# An antibody Fv against a putative amidase, substitution by substitution

The surface covered by this antibody Fv lay on a putative amidase and consisted mostly of loops, bordered by helices and strands. It included a stretch of methionine, valine and glycine beside a tryptophan, a cluster of acidic residues with an arginine among them, and a helix bearing a histidine and a lysine. None of these binders was made or assayed, so every structure and binding effect below is a computed prediction.

Target sequence: MRPIRKIVIHCADTFHDMGVGADWVRNIHVNENGWRDIGYHYVITRDGEVEKGRDEAIAGAHVRGHNANSIGVCLIGGKARAFNGQHSNPANFTHKQWETLRNLVKQLLLEYPAAKVVGHCDLDSTKSCPSFDVVAWSKDL

Starting Fv: VH: QVQLVESGGGLVKPGGSLRLSCAASGFDLSNYEMTWIRQAPGQGLEWVSYIKYNGSKIYYADSVKGRFTISRDNAKNSLFLQMNSLRVEDTAVYYCARQGDYNAMYVWGQGTTVTVSS VL: DIQMTQSPSSLSASVGDRVTITCRASQSISIDLNWYQQKPGKAPKLLIYAADRLESGVPSRFSGSGSGTDFTLTISSLQPEDFATYYCQQGKDIKGITFGQGTRLEIK

Modelled complex:
């Protein structure tokens, strides 16, 4: 079993009315990006369902330099349309997604008690993903 | 502009069949859950059927289960409703709708009228 | 199935009035409650989703509130174009989406 030191939270950068999931993300990663498989281990849909991505035993492809020792969790959402045609990146996750994220991360921390919970942007300063302060959020788990 | 346009409605006798189509424009249908909703003359809204963005989950109202079949062709940006063994109580305006967050219907078509009469 | 009951079935009001329409679910639906407006001969239009979130392009005189089983739609100052039928819809149970029976709003 590979040593897990981080649980990394992402968003898919999708609008709130896009009810997509792991198969949609896998199609992009495999067929558009040319990857072997979806880069995330888990995807949380707008309805709060956990869908499996890449096998947890296999290193993901979700954050350069940190894939070997992390679990990637992706929330569907994180983009909004502005009236003027500009897009923004709010934490527009549903109440079901917040509940599911909390439960999944708590379960993963039981399995990987040495892991730290961080957002993609905590590991890559050029990113806003997942559009909220994951470290602060995780203190209330 | 985002638009849904239904077609295929008409007059049909009880026991007959119709196939409704819904053409989407201005957005990629493959990114969205889709739903059929109907409204009988002078009556409220009744949910009919749901299909997941990739077609992998389908649900029907009990009133149409076994008689209606929802399908999608994402390559043609189209949604369909095959209606078999039609009954007088299936008489309604049929709407296709784009379903999103909280299972709300964010975009509606104009509707197509189905009349089942002897 | 989750039953949705609207009150009143119809009402008449004057331009400028504050109007409240209620919707009750037969079991808790948390905040998974959506409101639609339908004008005669037209398709419904989404007004409010998730109990209190105003859809884009909907006038700010519309508002929603509630959680659990009891929900309200409020029009703070009724306008002539608000003559319509209003429907609530639960989004909790995707296997059996249900609408309220509707509330017909007439303008005096």
């Amino acid at each position: 079993m590979r040593p897990i030191r981080k649980i990394v939270i992402h968003c898919a950068d999708t609008f709130h009315d896009m009810g997509v999931g792991a198969d949609w993300v896998r199609n992009i990663h495999v067929n558009e990006n040319g990857w072997r498989d979806i880069g995330y281990h888990y995807v949380i849909t707008r309805d709060g369902e956990v869908e499996k991505g890449r096998d947890e035993a296999i290193a993901g492809a979700h954050v350069r330099g940190h894939n070997a020792n992390s679990i990637g969790v992706c929330l569907i959402g994180g983009k909004a349309r502005a009236f003027n045609g500009q897009h923004s990146n709010p934490a527009n996750f549903t109440h079901k997604q917040w509940e599911t994220l909390r439960n999944l991360v708590k379960q993963l921390l039981l399995e990987y008690p040495a892991a730290k919970v961080v957002g993609h942007c905590d590991l890559d300063s050029t990113k806003s993903c997942p559009s909220f302060d994951v470290v602060a959020w995780s203190k209330d788990l | 502009q985002v638009q849904l346009v239904e077609s295929g409605g008409g007059l049909v006798k009880p026991g007959g069949s119709l196939r409704l189509s819904c053409a989407a424009s201005g957005f990629d249908l493959s990114n969205y859950e889709m739903t059929w909703i109907r409204q009988a003359p002078g009556q409220g809204l009744e949910w009919v059927s749901y299909i997941k963005y990739n077609g992998s989950k389908i649900y029907y109202a009990d009133s149409v289960k076994g008689r209606f079949t929802i399908s999608r062709d994402n390559a043609k940006n189209s949604l369909f409703l095959q209606m078999n063994s039609l009954r007088v109580e299936d008489t309604a305006v049929y709407y296709c709708a784009r379903q999103g967050d909280y299972n709300a219907m964010y975009v509606w078509g104009q509707g197509t009228t189905v009349t089942v009469s002897s | 199935d989750i039953q949705m009951t609207q009150s009143p079935s119809s009402l008449s009001a004057s331009v400028g009035d504050r109007v409240t329409i209620t919707c009750r679910a037969s079991q808790s639906i948390s905040i998974d409650l959506n409101w639609y407006q339908q004008k005669p001969g037209k398709a419904p239009k989404l007004l409010i989703y998730a109990a209190d979130r105003l859809e884009s392009g909907v006038p700010s005189r519309f508002s929603g509130s509630g959680s659990g089983t009891d929900f309200t739609l409020t029009i703070s100052s009724l306008q002539p174009e608000d003559f319509a039928t209003y429907y609530c819809q639960q989004g909790k149970d995707i296997k059996g989406i249900t609408f309220g029976q509707g509330t017909r709003l007439e303008i005096k």

Numbering runs sequentially along each chain. Binder residues carry a VH or VL label, and unlabelled residues belong to the target. Each variant was built on, and compared with, the parent sequence, meaning the best design up to that point.

## VH K to H at position 57, VH D to Q at position 101 and VL S to M at position 30

The sequence containing these substitutions was predicted to bind far more loosely and was dropped. In the parent, VH K57 formed a salt bridge with E49, VH D101 paired with R46 and rested against H16, and VL S30 hydrogen-bonded to H95. The variant could not be placed reliably on the target. Weakening or removing those charge pairs may have hurt, but no single substitution could be blamed.

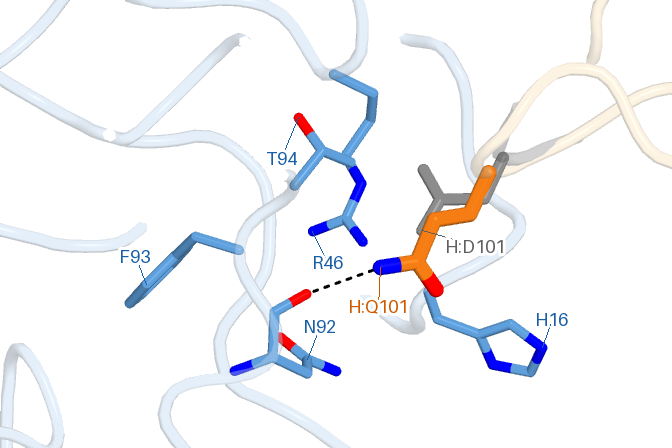
VH D to Q at position 101 near H16, R46 and T94, with the old side chain gray, the new one orange and target residues blue. These views use one predicted model apiece and draw its polar contacts as dashes; the text goes by what most predictions agree on, which may be fewer bonds.

## VL I to V at position 31

This variant offered no real gain or loss in predicted binding, so the parent stayed. Valine lay against H95 as isoleucine had, suggesting that this CDR-L1 contact did not need the extra carbon. Elsewhere, VH Y53 picked up contact with G19.

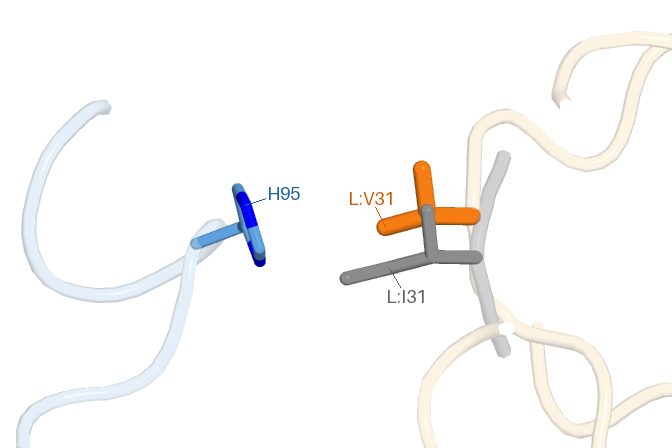
VL I to V at position 31, beside H95.

## VH E to D at position 33 and VH G to P at position 100

Introduced into the parent sequence, this pair produced a loss in predicted binding and was discarded. Either acid at VH position 33 only grazed G19, while the CDR-H3 proline pressed against D17 more fully than glycine had. VH N31 gained contacts with G19 and V20, but VH K52 lost its salt bridge with E51, and VL D32 traded its bridge with K96 for a hydrogen bond to H95. Proline restricts the backbone and may have shifted the fit, though it was not tried alone.

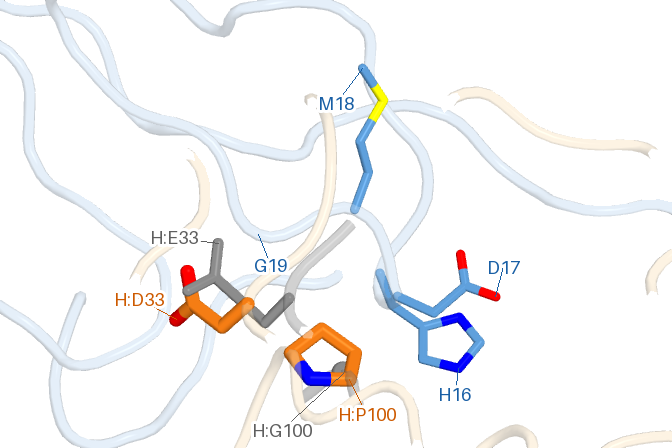
VH G to P at position 100 and VH E to D at position 33, with H16, D17, M18 and G19.

## VH R to L at position 98 and VH N to D at position 103

In this variant, the modelled interaction was greatly weakened, and neither substitution was kept. VH R98 had formed a salt bridge with D17, despite lying near the like-charged R81, and VH N103 had brushed D47. No dependable complex emerged. Leucine could not pair with D17, and the new aspartate may have been repelled by D47, so either could have contributed.

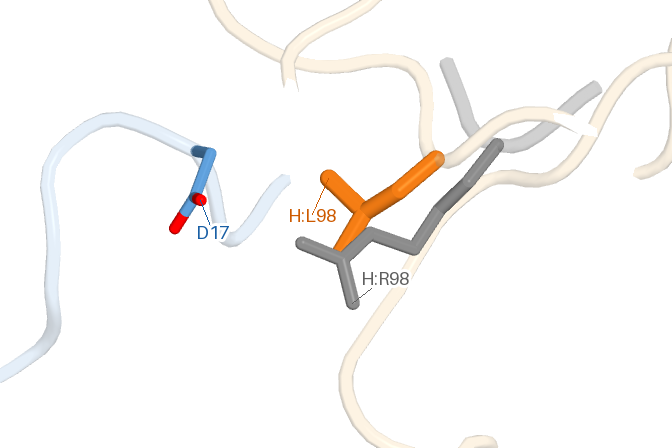
VH R to L at position 98, beside D17.

## VH D to E at position 101 and VL I to F at position 94

The sequence containing both was expected to bind much more loosely and was set aside. Its position on the target was too uncertain to read contacts from. Glutamate kept the charge that had paired with R46 but lengthened the side chain, while phenylalanine added bulk where VL I94 had just reached D47. Either might have fitted poorly.

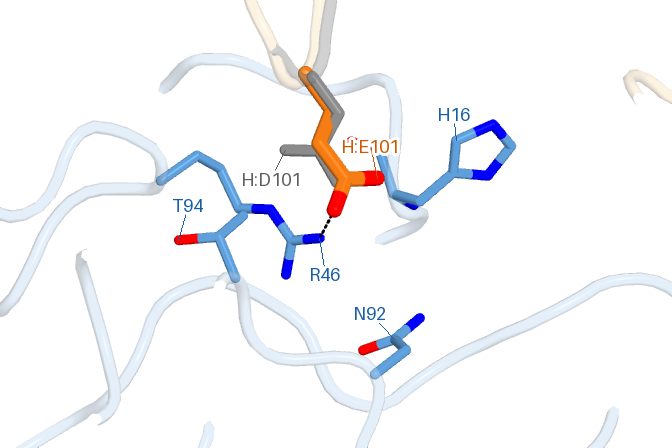
VH D to E at position 101, with H16, R46, N92 and T94.

## VH Y to G at position 53 and VH Y to F at positions 102 and 106

This variant was one to drop, with far worse predicted binding and no trustworthy placement. VH Y53 had lain against V20 and W24 and hydrogen-bonded to the backbone of G21 and W24. VH Y102 had contacted T94 and H95, including a hydrogen bond to the H95 backbone, and VH Y106 had covered H16 and D17. Glycine removed a whole side chain and the phenylalanines removed hydroxyls, but their separate costs were unknown.

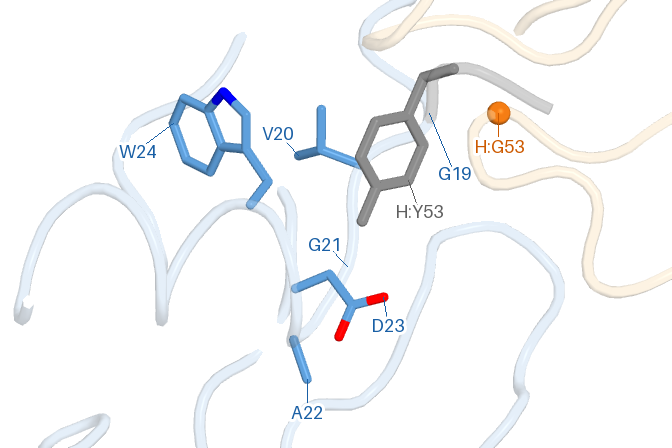
VH Y to G at position 53, beside the stretch from G19 to W24.

## VH D to L at position 101

Introduced alone, leucine produced a large loss in predicted binding and was rejected. The model no longer settled on a credible complex. Leucine resembles aspartate in shape but offers neither charge nor side-chain hydrogen bonds, so the loss probably reflected the need for a polar partner for R46.

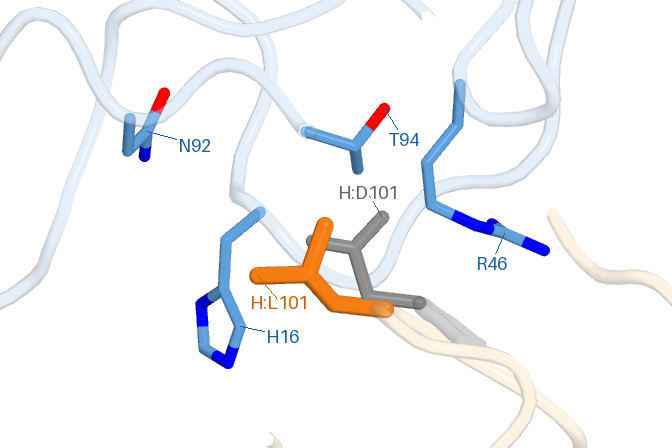
VH D to L at position 101, with H16, R46, N92 and T94.

## VH N to Y at position 31 and VL I to V at position 94

In this variant, the predicted interaction was greatly strengthened, and it became the parent sequence. VH N31 had touched M18 and hydrogen-bonded to W24. The CDR-H1 tyrosine spread across M18, V20 and W24, and its backbone hydrogen-bonded to that of G19. VL V94 skimmed D47 much as isoleucine had.

Elsewhere, VH N103 gained a hydrogen bond to D47, the VL K92 backbone bonded to K96, and VH D101 exchanged contact with H16 for T94. VH Y106 also left H16, and VH R98 was no longer close to R81. An aromatic ring on a nonpolar patch was a plausible source of the gain, although the two substitutions were not separated.

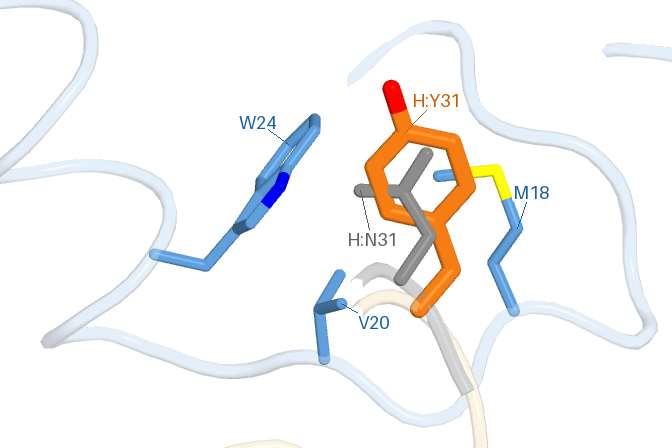
VH N to Y at position 31, with M18, V20 and W24.

## VL D to Y at position 32

The sequence containing this tyrosine was predicted to bind about as tightly, and the aspartate was retained. The salt bridge with K96 gave way to contact with H95 and K96 and a hydrogen bond to the K96 backbone. The new interactions apparently compensated for the lost charge pair.

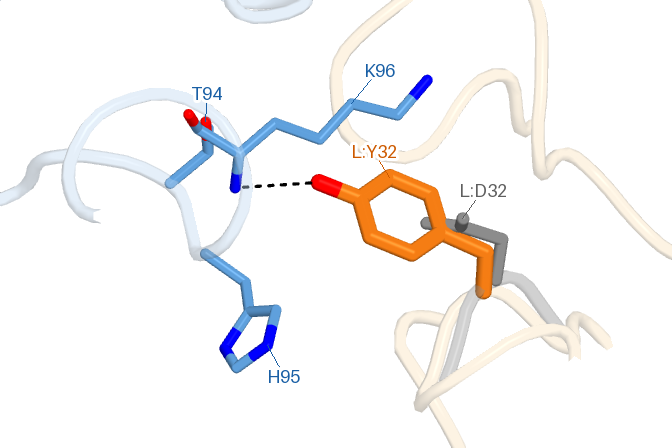
VL D to Y at position 32, with T94, H95 and K96.

## VH S to N at position 30, VH Y to R at position 102 and VL S to G at position 30

This variant was discarded, as its predicted binding was far worse and its placement unreliable. VH S30 and VL S30 had only grazed V20 and H95, respectively, whereas VH Y102 had sat against T94 and H95. Arginine brought positive charge toward the helix carrying K96, which may have been unfavorable, but the serine substitutions could not be cleared.

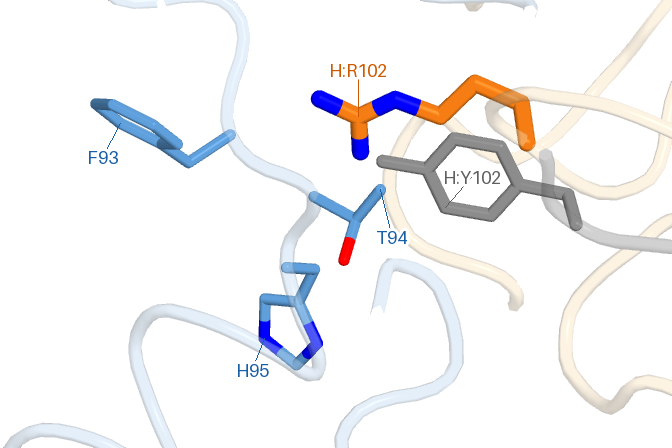
VH Y to R at position 102, with F93, T94 and H95.

## VH D to S at position 101

Introduced into the parent sequence, serine produced a loss in computed binding and was not kept. It still touched and hydrogen-bonded to R46, and it bonded to the H16 backbone, but the salt bridge and T94 contact were gone. VH Y31 also shifted from M18, G19 and V20 toward D23 and N27. A neutral polar group seemed to replace the carboxylate only partly, consistent with the larger loss for leucine.

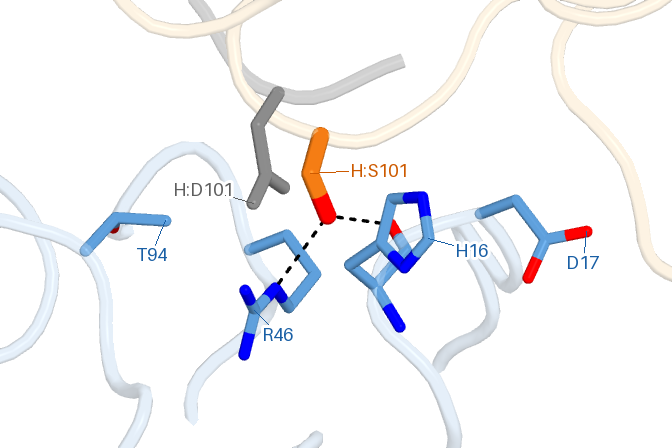
VH D to S at position 101, with H16, D17, R46 and T94.

## VH E to R at position 33

In the arginine variant, the modelled interaction was strengthened, making it the new parent. Glutamate had brushed G19, and arginine only brushed G19 and D47, so direct contact explained little. However, VH K52 gained a salt bridge with E49, VH Y32 a hydrogen bond to D17, and the VL G91 backbone a hydrogen bond to K96. Reversing the charge probably suited the acidic surface around D47, E49 and E51.

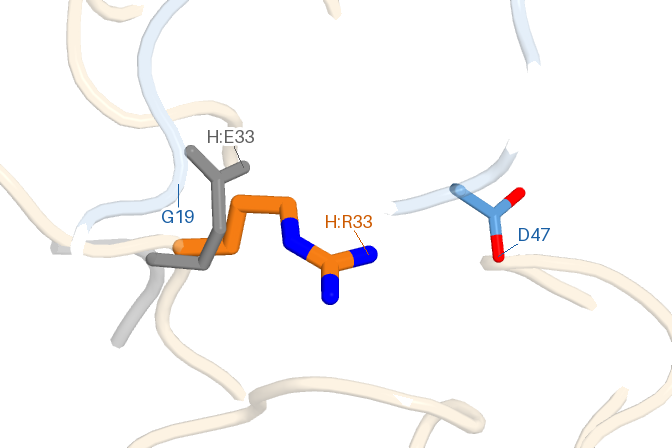
VH E to R at position 33, with G19 and D47.

## VH K to T at position 57 and VL I to V at position 31

The sequence containing this pair was expected to bind with essentially unchanged tightness, so the parent stood. By then VH K57 only grazed E49, and threonine made no lasting contact. VL V31 again preserved the contact with H95. The lysine may have been dispensable because VH K52 now paired with E49.

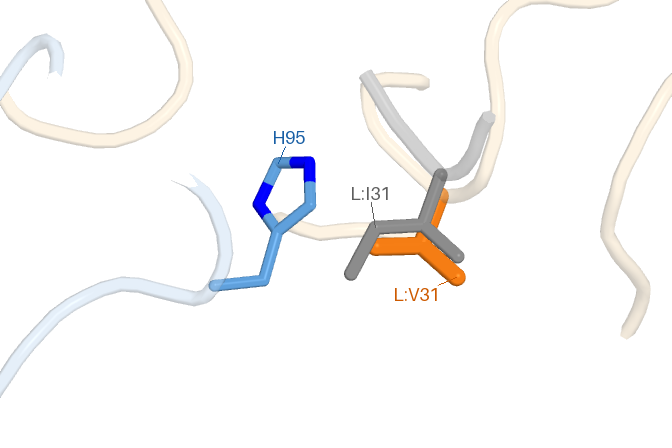
VL I to V at position 31, next to H95.

## VL K to L at position 92

The leucine variant brought no appreciable gain or loss in predicted binding and was not adopted. Both residues hydrogen-bonded to K96 through their own backbone, which likely explained why the side chain at this CDR-L3 position mattered little.

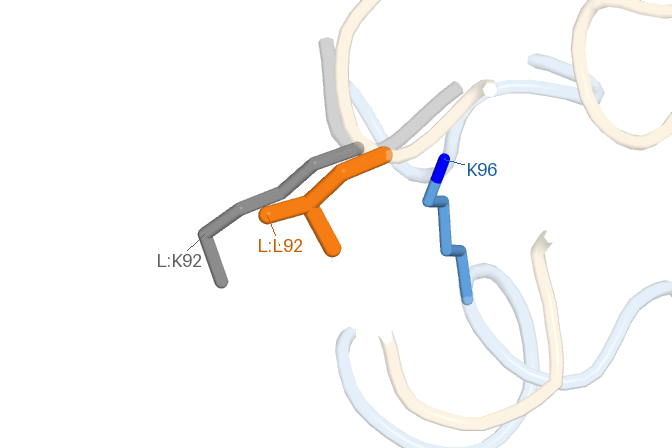
VL K to L at position 92, beside K96.

## VH R to E at position 33, VH N to Y at position 54 and VH D to S at position 101

Introduced together, these produced a large loss in predicted binding, and all were dropped. VH E33 no longer reached D47, and VH S101 again replaced the R46 salt bridge with hydrogen bonds to R46 and the H16 backbone. VH Y54 exchanged a hydrogen bond to D23 for contact with D23, W24 and N27 and a hydrogen bond to N27. Meanwhile, VH Y31 lost its hold on G19 and V20, and VH Y32 its hydrogen bond to D17.

The glutamate and serine had each already fared worse than the residues they replaced here, so the tyrosine's own effect remained unclear.

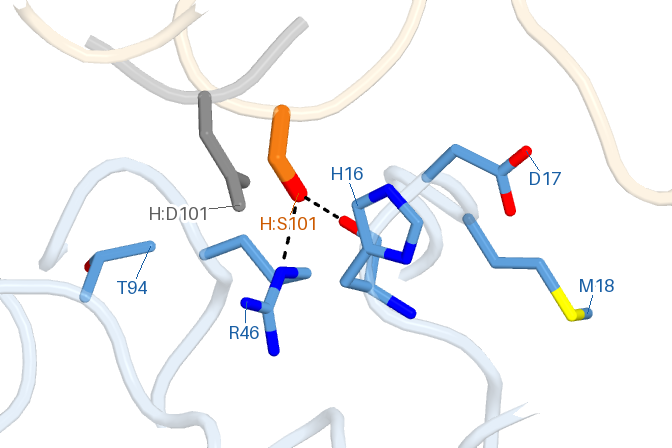
VH D to S at position 101, with H16, D17, M18, R46 and T94.

## VH Y to W at position 31, VH Y to H at position 102 and VH N to E at position 103

In this variant, the predicted interaction was strengthened, and all three substitutions entered the parent sequence. VH W31 kept the M18 contact and the backbone hydrogen bond with G19 but gave up V20 and W24. VH H102 only skimmed H95, where tyrosine had rested on T94. VH E103 traded a hydrogen bond to D47 for a salt bridge with K96, and VL D32 gained contact with H95. The new charge pair could have outweighed the reduced packing, though no substitution was isolated.

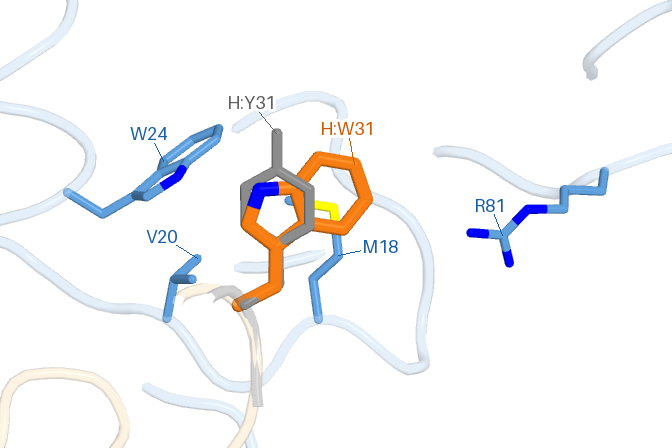
VH Y to W at position 31, with M18, V20, W24 and R81.

## VH Y to Q at position 32, VH D to Y at position 101 and VL K to Y at position 92

The sequence containing these substitutions was predicted to bind far more loosely and was rejected, with no reliable complex to inspect. VH Y32 had lain against and hydrogen-bonded to D17, VH D101 had engaged R46 and T94, and the VL K92 backbone had bonded to K96. Losing the aspartate fitted the earlier results, but the other substitutions may also have contributed.

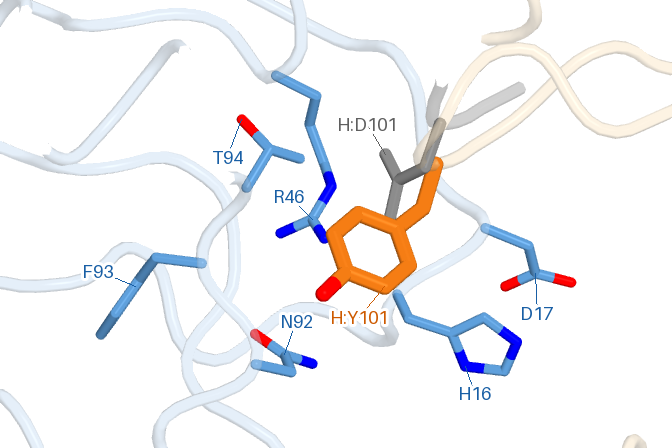
VH D to Y at position 101, with H16, D17, R46 and T94.

## The final design and what the target wants

The best design overall carried VH W31, R33, H102 and E103, together with VL V94. It was predicted to bind far better than the starting Fv, with a confidently modelled interface.

Final Fv: VH: QVQLVESGGGLVKPGGSLRLSCAASGFDLSWYRMTWIRQAPGQGLEWVSYIKYNGSKIYYADSVKGRFTISRDNAKNSLFLQMNSLRVEDTAVYYCARQGDHEAMYVWGQGTTVTVSS VL: DIQMTQSPSSLSASVGDRVTITCRASQSISIDLNWYQQKPGKAPKLLIYAADRLESGVPSRFSGSGSGTDFTLTISSLQPEDFATYYCQQGKDVKGITFGQGTRLEIK

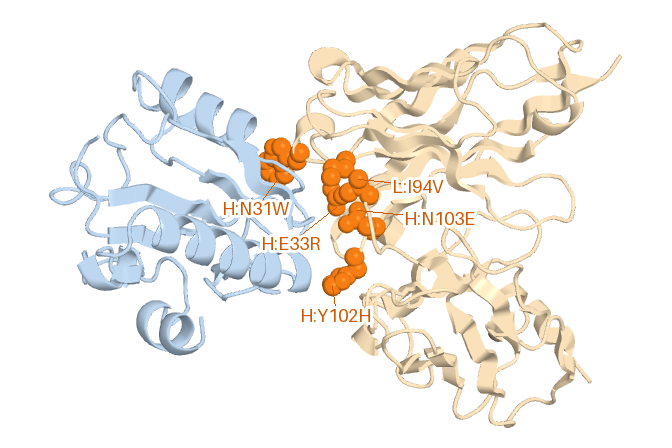
The whole final complex, with the target pale blue, the binder pale orange and side chains that differ from the start as orange spheres.

The predictions favored aspartate at VH position 101, facing R46. Every variant that replaced it fared worse, although only leucine and serine were tried alone. They also favored arginine over glutamate at VH position 33, near the acidic cluster, and the improved designs carried a large aromatic residue at VH position 31 against M18.

The final interface also drew on VH Y53 along the G19 to W24 stretch, VH N54 at D23, VH Y32 and R98 at D17, and VH K52 at E49 and E51. K96 was met by the acidic VH E103 and VL D32 and by the CDR-L3 backbone. These roles rested on modelled contacts more than on isolated substitutions. VL positions 31, 32 and 92 each tolerated an alternative, as did VH position 57 in a paired change.

The predictions argued most clearly against neutralizing VH D101 or putting an acid at VH position 33. Combined variants also suggested caution about stripping VH Y53 or R98, or placing proline at VH position 100 or arginine at VH position 102.